Client: My target is coenzyme PQQ biosynthesis protein PqqD from Kitasatospora: MGGAWGTADGPWVGRGSPAHPIGWRLRTGVRLTEDGACDPPVLLHPEGVLLLNERSAAVLRLCDGSRGAGAITAALSAEFAEVAAEQVLAFLAGIAEQGLIEGVCLGERGGG

My starting design is a 76-residue minibinder: PSSERLARIARIVRKVLRRNRRLWERLRNGDFQIVIQIRFRREGGRKRVTVRNFEDTEATRVLLRLLRRAAEALAQ

The two are predicted to dock like this:
Amino acid sequence: MGGAWGTADGPWVGRGSPAHPIGWRLRTGVRLTEDGACDPPVLLHPEGVLLLNERSAAVLRLCDGSRGAGAITAALSAEFAEVAAEQVLAFLAGIAEQGLIEGVCLGERGGG
Amino acid sequence: PSSERLARIARIVRKVLRRNRRLWERLRNGDFQIVIQIRFRREGGRKRVTVRNFEDTEATRVLLRLLRRAAEALAQ
């Protein structure tokens, strides 16, 4: 399954694609805000606000450009029980469709 | 769409949720999905706020009303 280049620590991370980027990141103007364990997670963007639960916030907290869906799923499995990769992928796709996150492919470092 | 507007939105939302922390605590466990979405739009020159509830429970309905009221006040 994991593809020709799917191992976590290989010397080559692969190029990535729009559907399976090498990393996900919040788009410019989108910010996840929370203050300690007691503050509710909220995602802010120029057109509005998303109120998130703990699992969804954990996904977006990991979206710093360095992790694709597989790495995000693995990190979540250390924190939550019963993390299904397809649920994480569907959530990421839905948030990306709303224009709130974007995929990072090899060579995007210079864009900002 | 300015950073000032985002900051004002953030402050209002945090104020509502902080004052209703027990309600939020009942909602925070769930699967990978958005709980509530608030959008500020212009339709034909009119300002419009839409609020969508993705987890249709009694608790989320209460929170949705509070957040809608706060968001509508901000939109004016």

What does the site look like?

Consultant: The binder's first strand pairs with the target's backbone at Glu47, Val49 and Leu51. Its first two helices lie against target residues including Asp39, Pro40 and Leu44, while its loop residue Phe32 nestles among the target's Val59, Leu76, Val83 and Val88. All structures and outcomes here come from computed predictions, not measurements.

Client: How would binding shift if the binder took on R14K?

Consultant: It would probably not shift. In the first helix, Arg14 rests against the target's Asp39. Lysine keeps that contact and the positive charge, also reaching the target's Pro40 and forming a salt bridge with Asp35, without evident benefit. The starting design remains our template, the best so far.

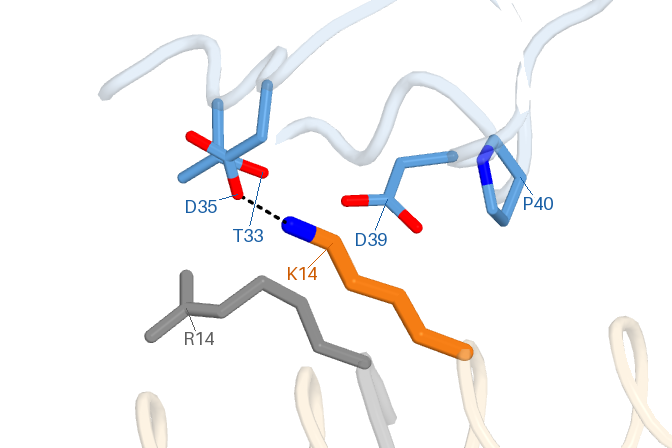
R14K near target Thr33, Asp35, Asp39 and Pro40, with the old side chain gray, the new one orange and target residues blue. In every panel, a dashed line is a polar contact in that particular model; only those that persist from model to model count as bonds in the text.

Client: In what direction, if any, would I36A move binding?

Consultant: Upward, by prediction. This strand position keeps its backbone hydrogen bond to the target's Leu51 but gives up side-chain packing there. Isoleucine may fit awkwardly, though the contacts alone don't explain the gain. This variant becomes the template.

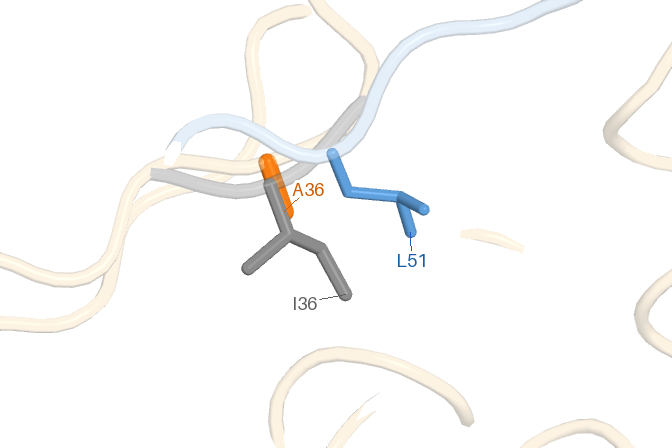
I36A beside target Leu51.

Client: Does R28K compromise binding relative to that template?

Consultant: No, it's predicted to match it. In the second helix, lysine preserves the backbone bond and packing with the target's Glu54 but loses the salt bridge, which therefore seems dispensable. Arg28 stays.

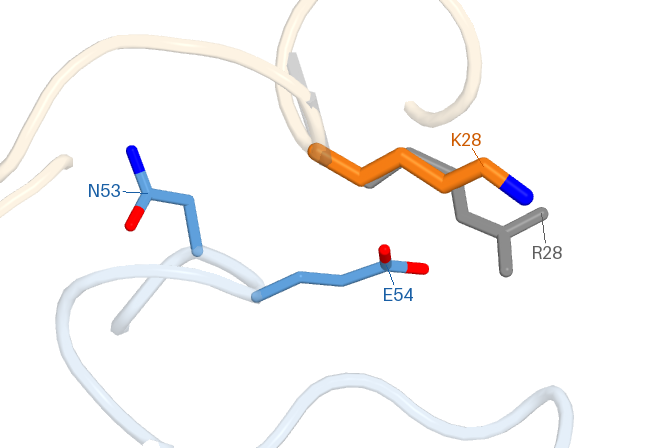
R28K with target Asn53 and Glu54.

Client: Tell me whether A36V raises binding.

Consultant: It doesn't; it lowers predicted binding. Valine keeps the backbone bond and restores packing against the target's Leu51. Like isoleucine, it branches at the beta carbon, which may be unwelcome here.

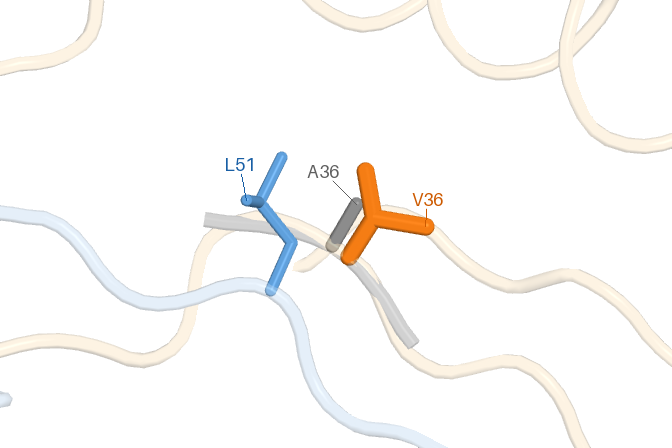
A36V next to target Leu51.

Client: Does R14F leave binding unchanged?

Consultant: No, computed binding falls sharply. In the current template, Arg14 hydrogen-bonds to the target's Thr33 and the backbone of Pro40, and pairs with Asp35. Phenylalanine still lies against the target's Asp39, Pro40 and Val42 but cannot make those polar links, which probably explains the loss.

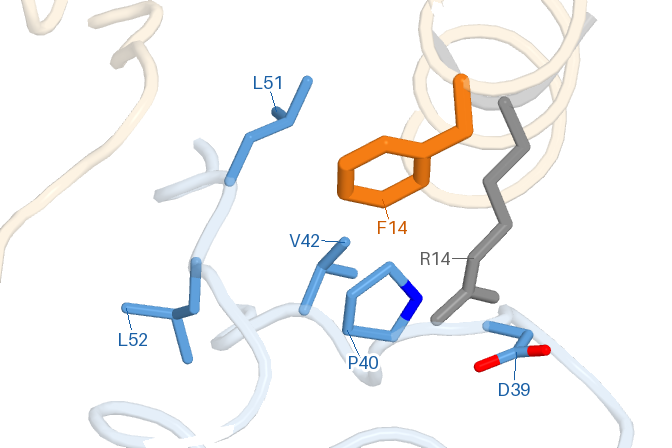
R14F, with the old binder laid onto the new pose, near target Asp39, Pro40 and Val42.

Client: How would binding shift with R14L?

Consultant: It would likely weaken greatly. Leucine trades arginine's polar network for a contact with the target's Cys38. Along the same helix, the binder's Ile9 and Leu17 lose their packing, and new contacts elsewhere apparently don't compensate.

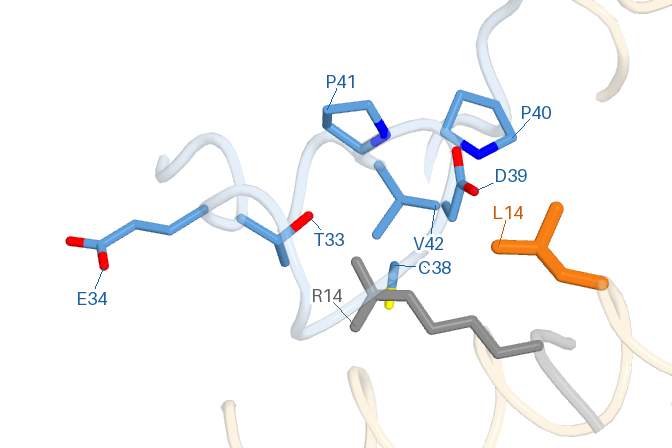
R14L with target Thr33, Cys38, Asp39 and Pro40.

Client: Which way, if any, would G30P move binding?

Consultant: Steeply downward, as modelled. This loop residue's backbone bond moves from the target's Asn53 to Arg55, and the binder's Arg28 loses its salt bridge. Proline is rigid and lacks an amide hydrogen, so it may distort the turn.

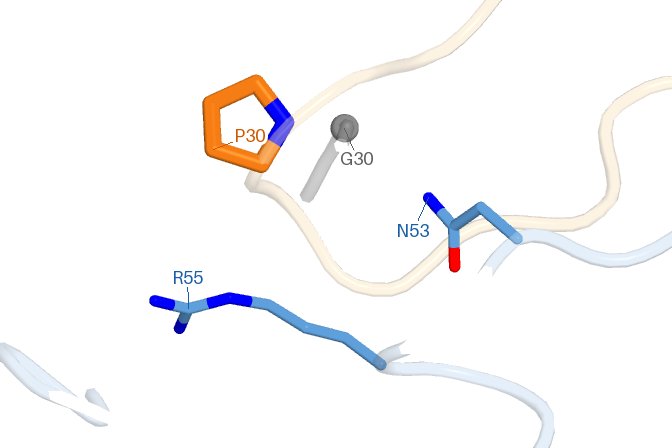
G30P near target Asn53 and Arg55.

Client: Does L27E compromise binding?

Consultant: Yes, severely, in the prediction. Either residue only grazes the target's Asn53, so direct contacts don't explain it. A charge may unsettle the second helix's packing within the binder, whose Arg14 and Trp24 lose touch with the target's Val42 and Pro41, respectively.

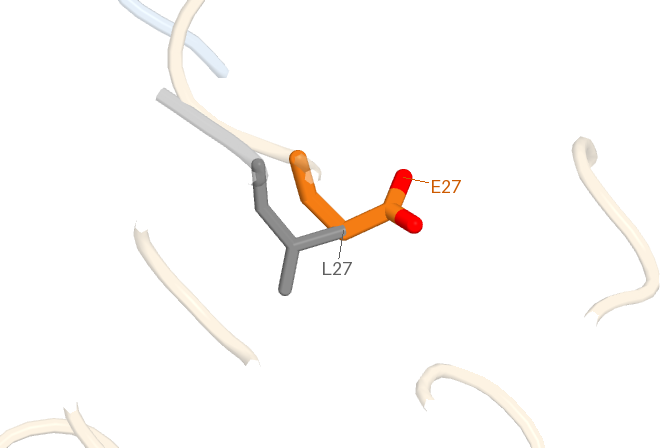
L27E, with no target residue close enough to be drawn.

Client: Does R39I raise binding?

Consultant: It doesn't; expected binding is flat. On the strand, a salt bridge to the target's Glu47 gives way to packing against the same residue, apparently an even exchange. The template keeps Arg39.

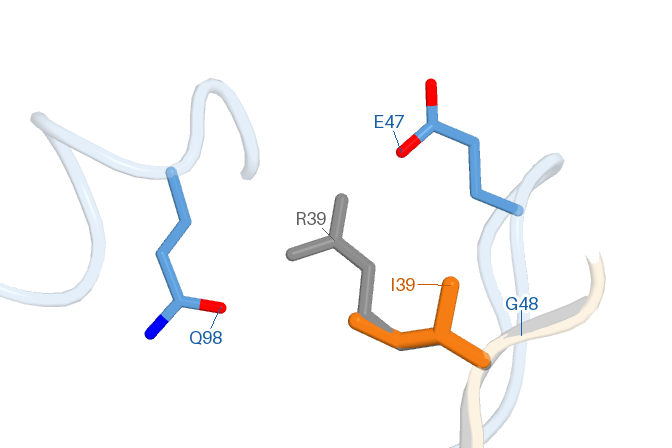
R39I with target Glu47, Gly48 and Gln98.

Client: Does I38V leave binding unchanged?

Consultant: Yes, essentially unchanged in the model. The shorter side chain preserves the strand's backbone bond to the target's Val49. The binder's Arg14 loses its salt bridge to the target's Asp35, suggesting that link alone isn't essential. Ile38 stays.

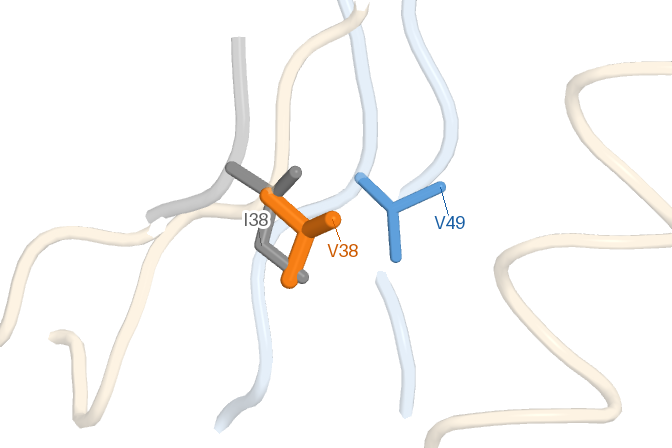
I38V beside target Val49.

Client: How would binding respond to D31W?

Consultant: It would likely weaken a great deal. Tryptophan retains the loop's backbone bond to the target's Asn53 and adds a hydrogen bond and packing with Gln87, while the binder's Trp24 leaves the target's Pro41. These contacts offer no clear cause; perhaps the turn prefers a small polar residue.

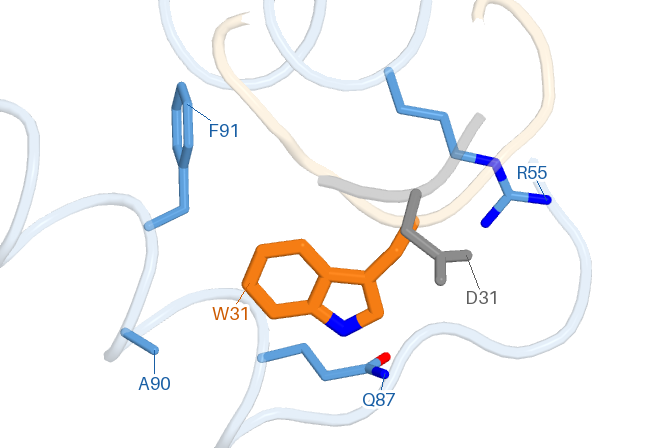
D31W near target Arg55, Gln87 and Phe91.

Client: In what direction, if any, would A36F move binding?

Consultant: Neither; predicted binding stays put. Phenylalanine keeps the backbone bond and leans on the target's Leu51, while the binder's Val35 loses its packing there. Since a large ring is tolerated, beta-branching explains the isoleucine and valine results more plausibly than size. Ala36 remains.

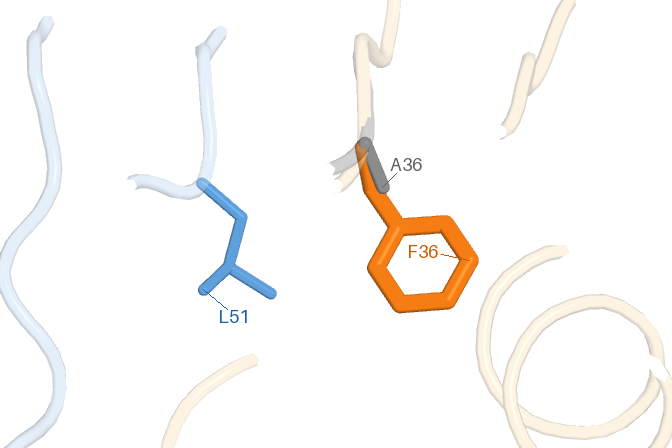
A36F next to target Leu51.

Client: Does R39Q compromise binding relative to the template?

Consultant: No, it's expected to match it. Glutamine gives up the salt bridge and merely brushes the target's Glu47 and Gly48, while the binder's Pro1 picks up the target's Pro46. Charge seems optional here, but the replacement isn't kept.

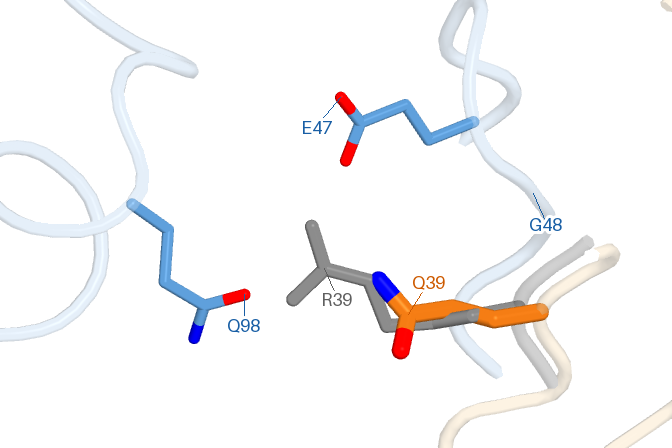
R39Q with target Glu47, Gly48 and Gln98.

Client: Say whether I34P raises binding.

Consultant: It does, according to the prediction. Just before the strand, proline keeps isoleucine's contact with the target's Leu50 and exchanges Ile95 for Phe91. The binder's Gln33 gains a backbone bond to the target's Asn53, and binder Phe32 and Phe54 reach target Gln87 and Leu50, respectively. Proline may hold the loop in a shape that suits the site. This variant, carrying I36A too, becomes the template.

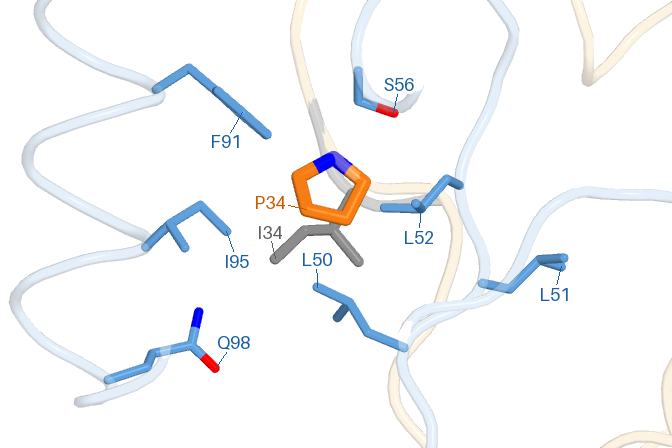
I34P among target Leu50, Phe91 and Ile95.

Client: On this template, does I38V leave binding unchanged?

Consultant: Yes, computed binding is about the same. The backbone bond to the target's Val49 persists, and either hydrophobic residue seems to support the strand. Ile38 is retained.

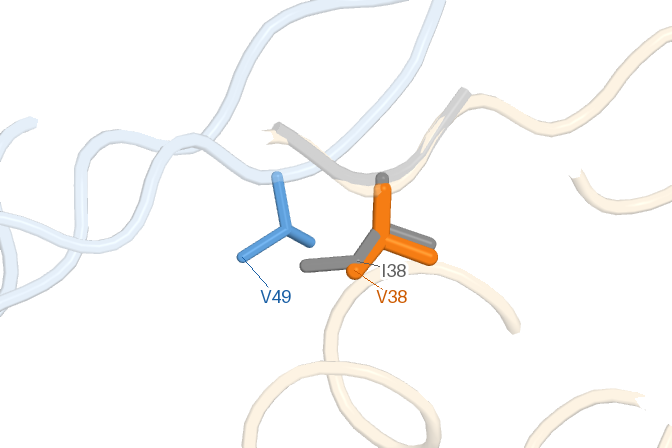
I38V with target Val49.

Client: How would binding shift if the binder took on R14Y?

Consultant: It would likely weaken. Tyrosine settles against the target's Pro40 and Leu51, abandoning arginine's links to Thr33 and Asp35, and the binder's Ile9, Val13 and Leu17 lose contacts. A hydroxyl apparently cannot stand in for the charged group.

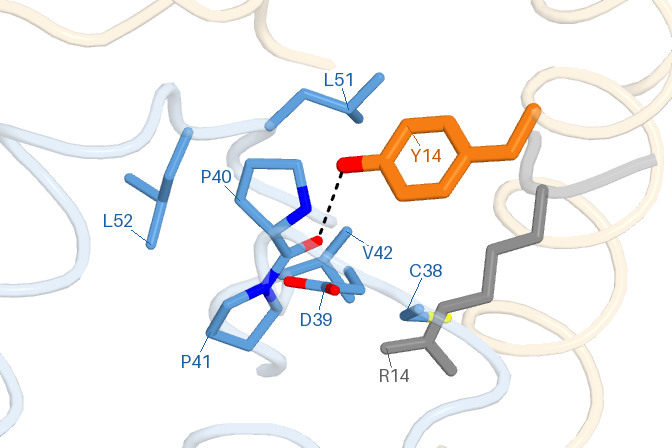
R14Y near target Asp39, Pro40 and Leu51.

Client: Which way, if any, would G30S move binding?

Consultant: Downward, by prediction. Serine still hydrogen-bonds to the target's Asn53, but glycine's backbone bond is gone. Together with the proline result, this suggests the turn needs a backbone shape that glycine adopts most easily.

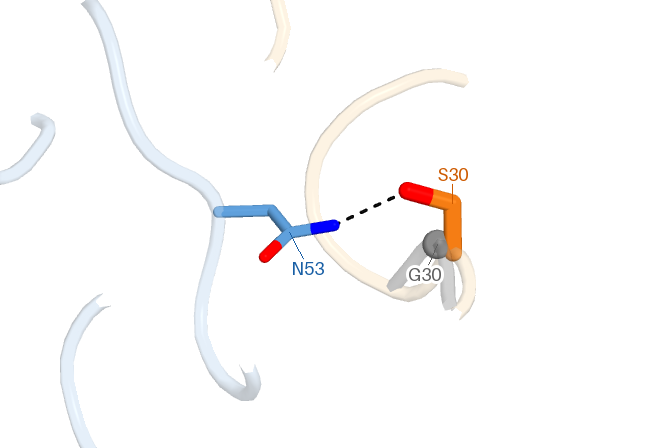
G30S beside target Asn53.

Client: Does I38K compromise binding?

Consultant: Yes, predicted binding is far poorer. Isoleucine pairs through its backbone with the target's Val49, but the lysine variant can't be placed reliably, so its contacts are unknown. As valine is tolerated, this position may need a hydrophobic side chain.

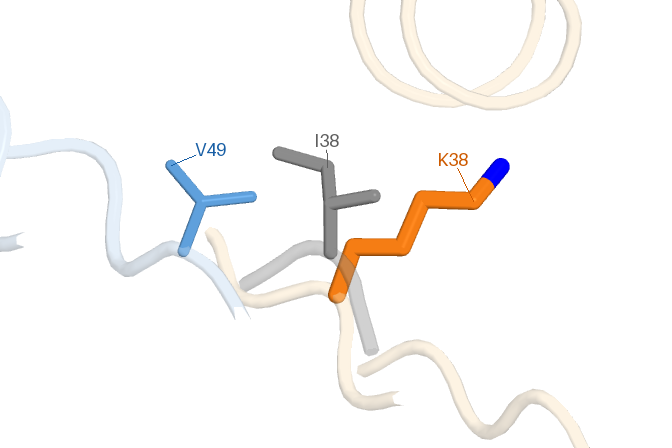
I38K with target Val49.

Client: Which design comes out best overall?

Consultant: The one carrying I36A and I34P. Its interface is confidently modelled, and it is predicted to bind far better than the start: PSSERLARIARIVRKVLRRNRRLWERLRNGDFQPVAQIRFRREGGRKRVTVRNFEDTEATRVLLRLLRRAAEALAQ

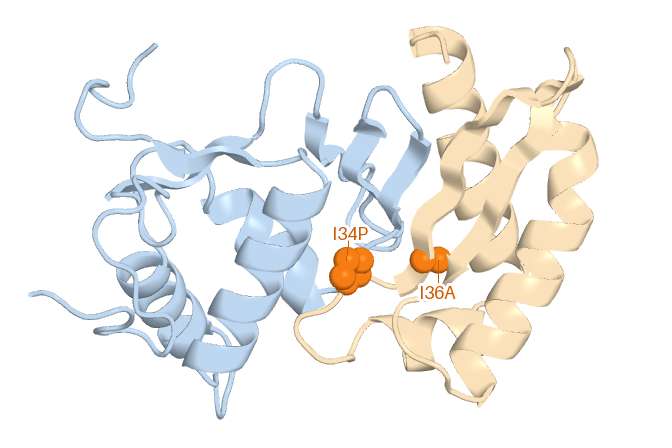
The whole final complex, target pale blue and binder pale orange, with the I36A and I34P side chains as orange spheres.

Client: So what does this target want from a binder?

Consultant: The predictions favor a strand whose residues 35, 36, 38 and 40 pair with the target's backbone at Leu51, Val49 and Glu47. Binder position 36 suits alanine or phenylalanine over beta-branched residues, and 38 suits isoleucine or valine over lysine. The salt bridges from binder positions 28 and 39 appear optional.

In the helices, they favor a long, positively charged residue at 14, facing the target's acidic Asp35 and Asp39, with the binder's Leu17 and Trp24 covering the target's Pro40. In the binder's loop, they favor glycine at 30, aspartate over tryptophan at 31 and proline at 34, around a Phe32 that sits in a largely hydrophobic patch, though no variant tests it. They argue against aromatic or aliphatic residues at 14, glutamate at 27, and proline or serine at 30.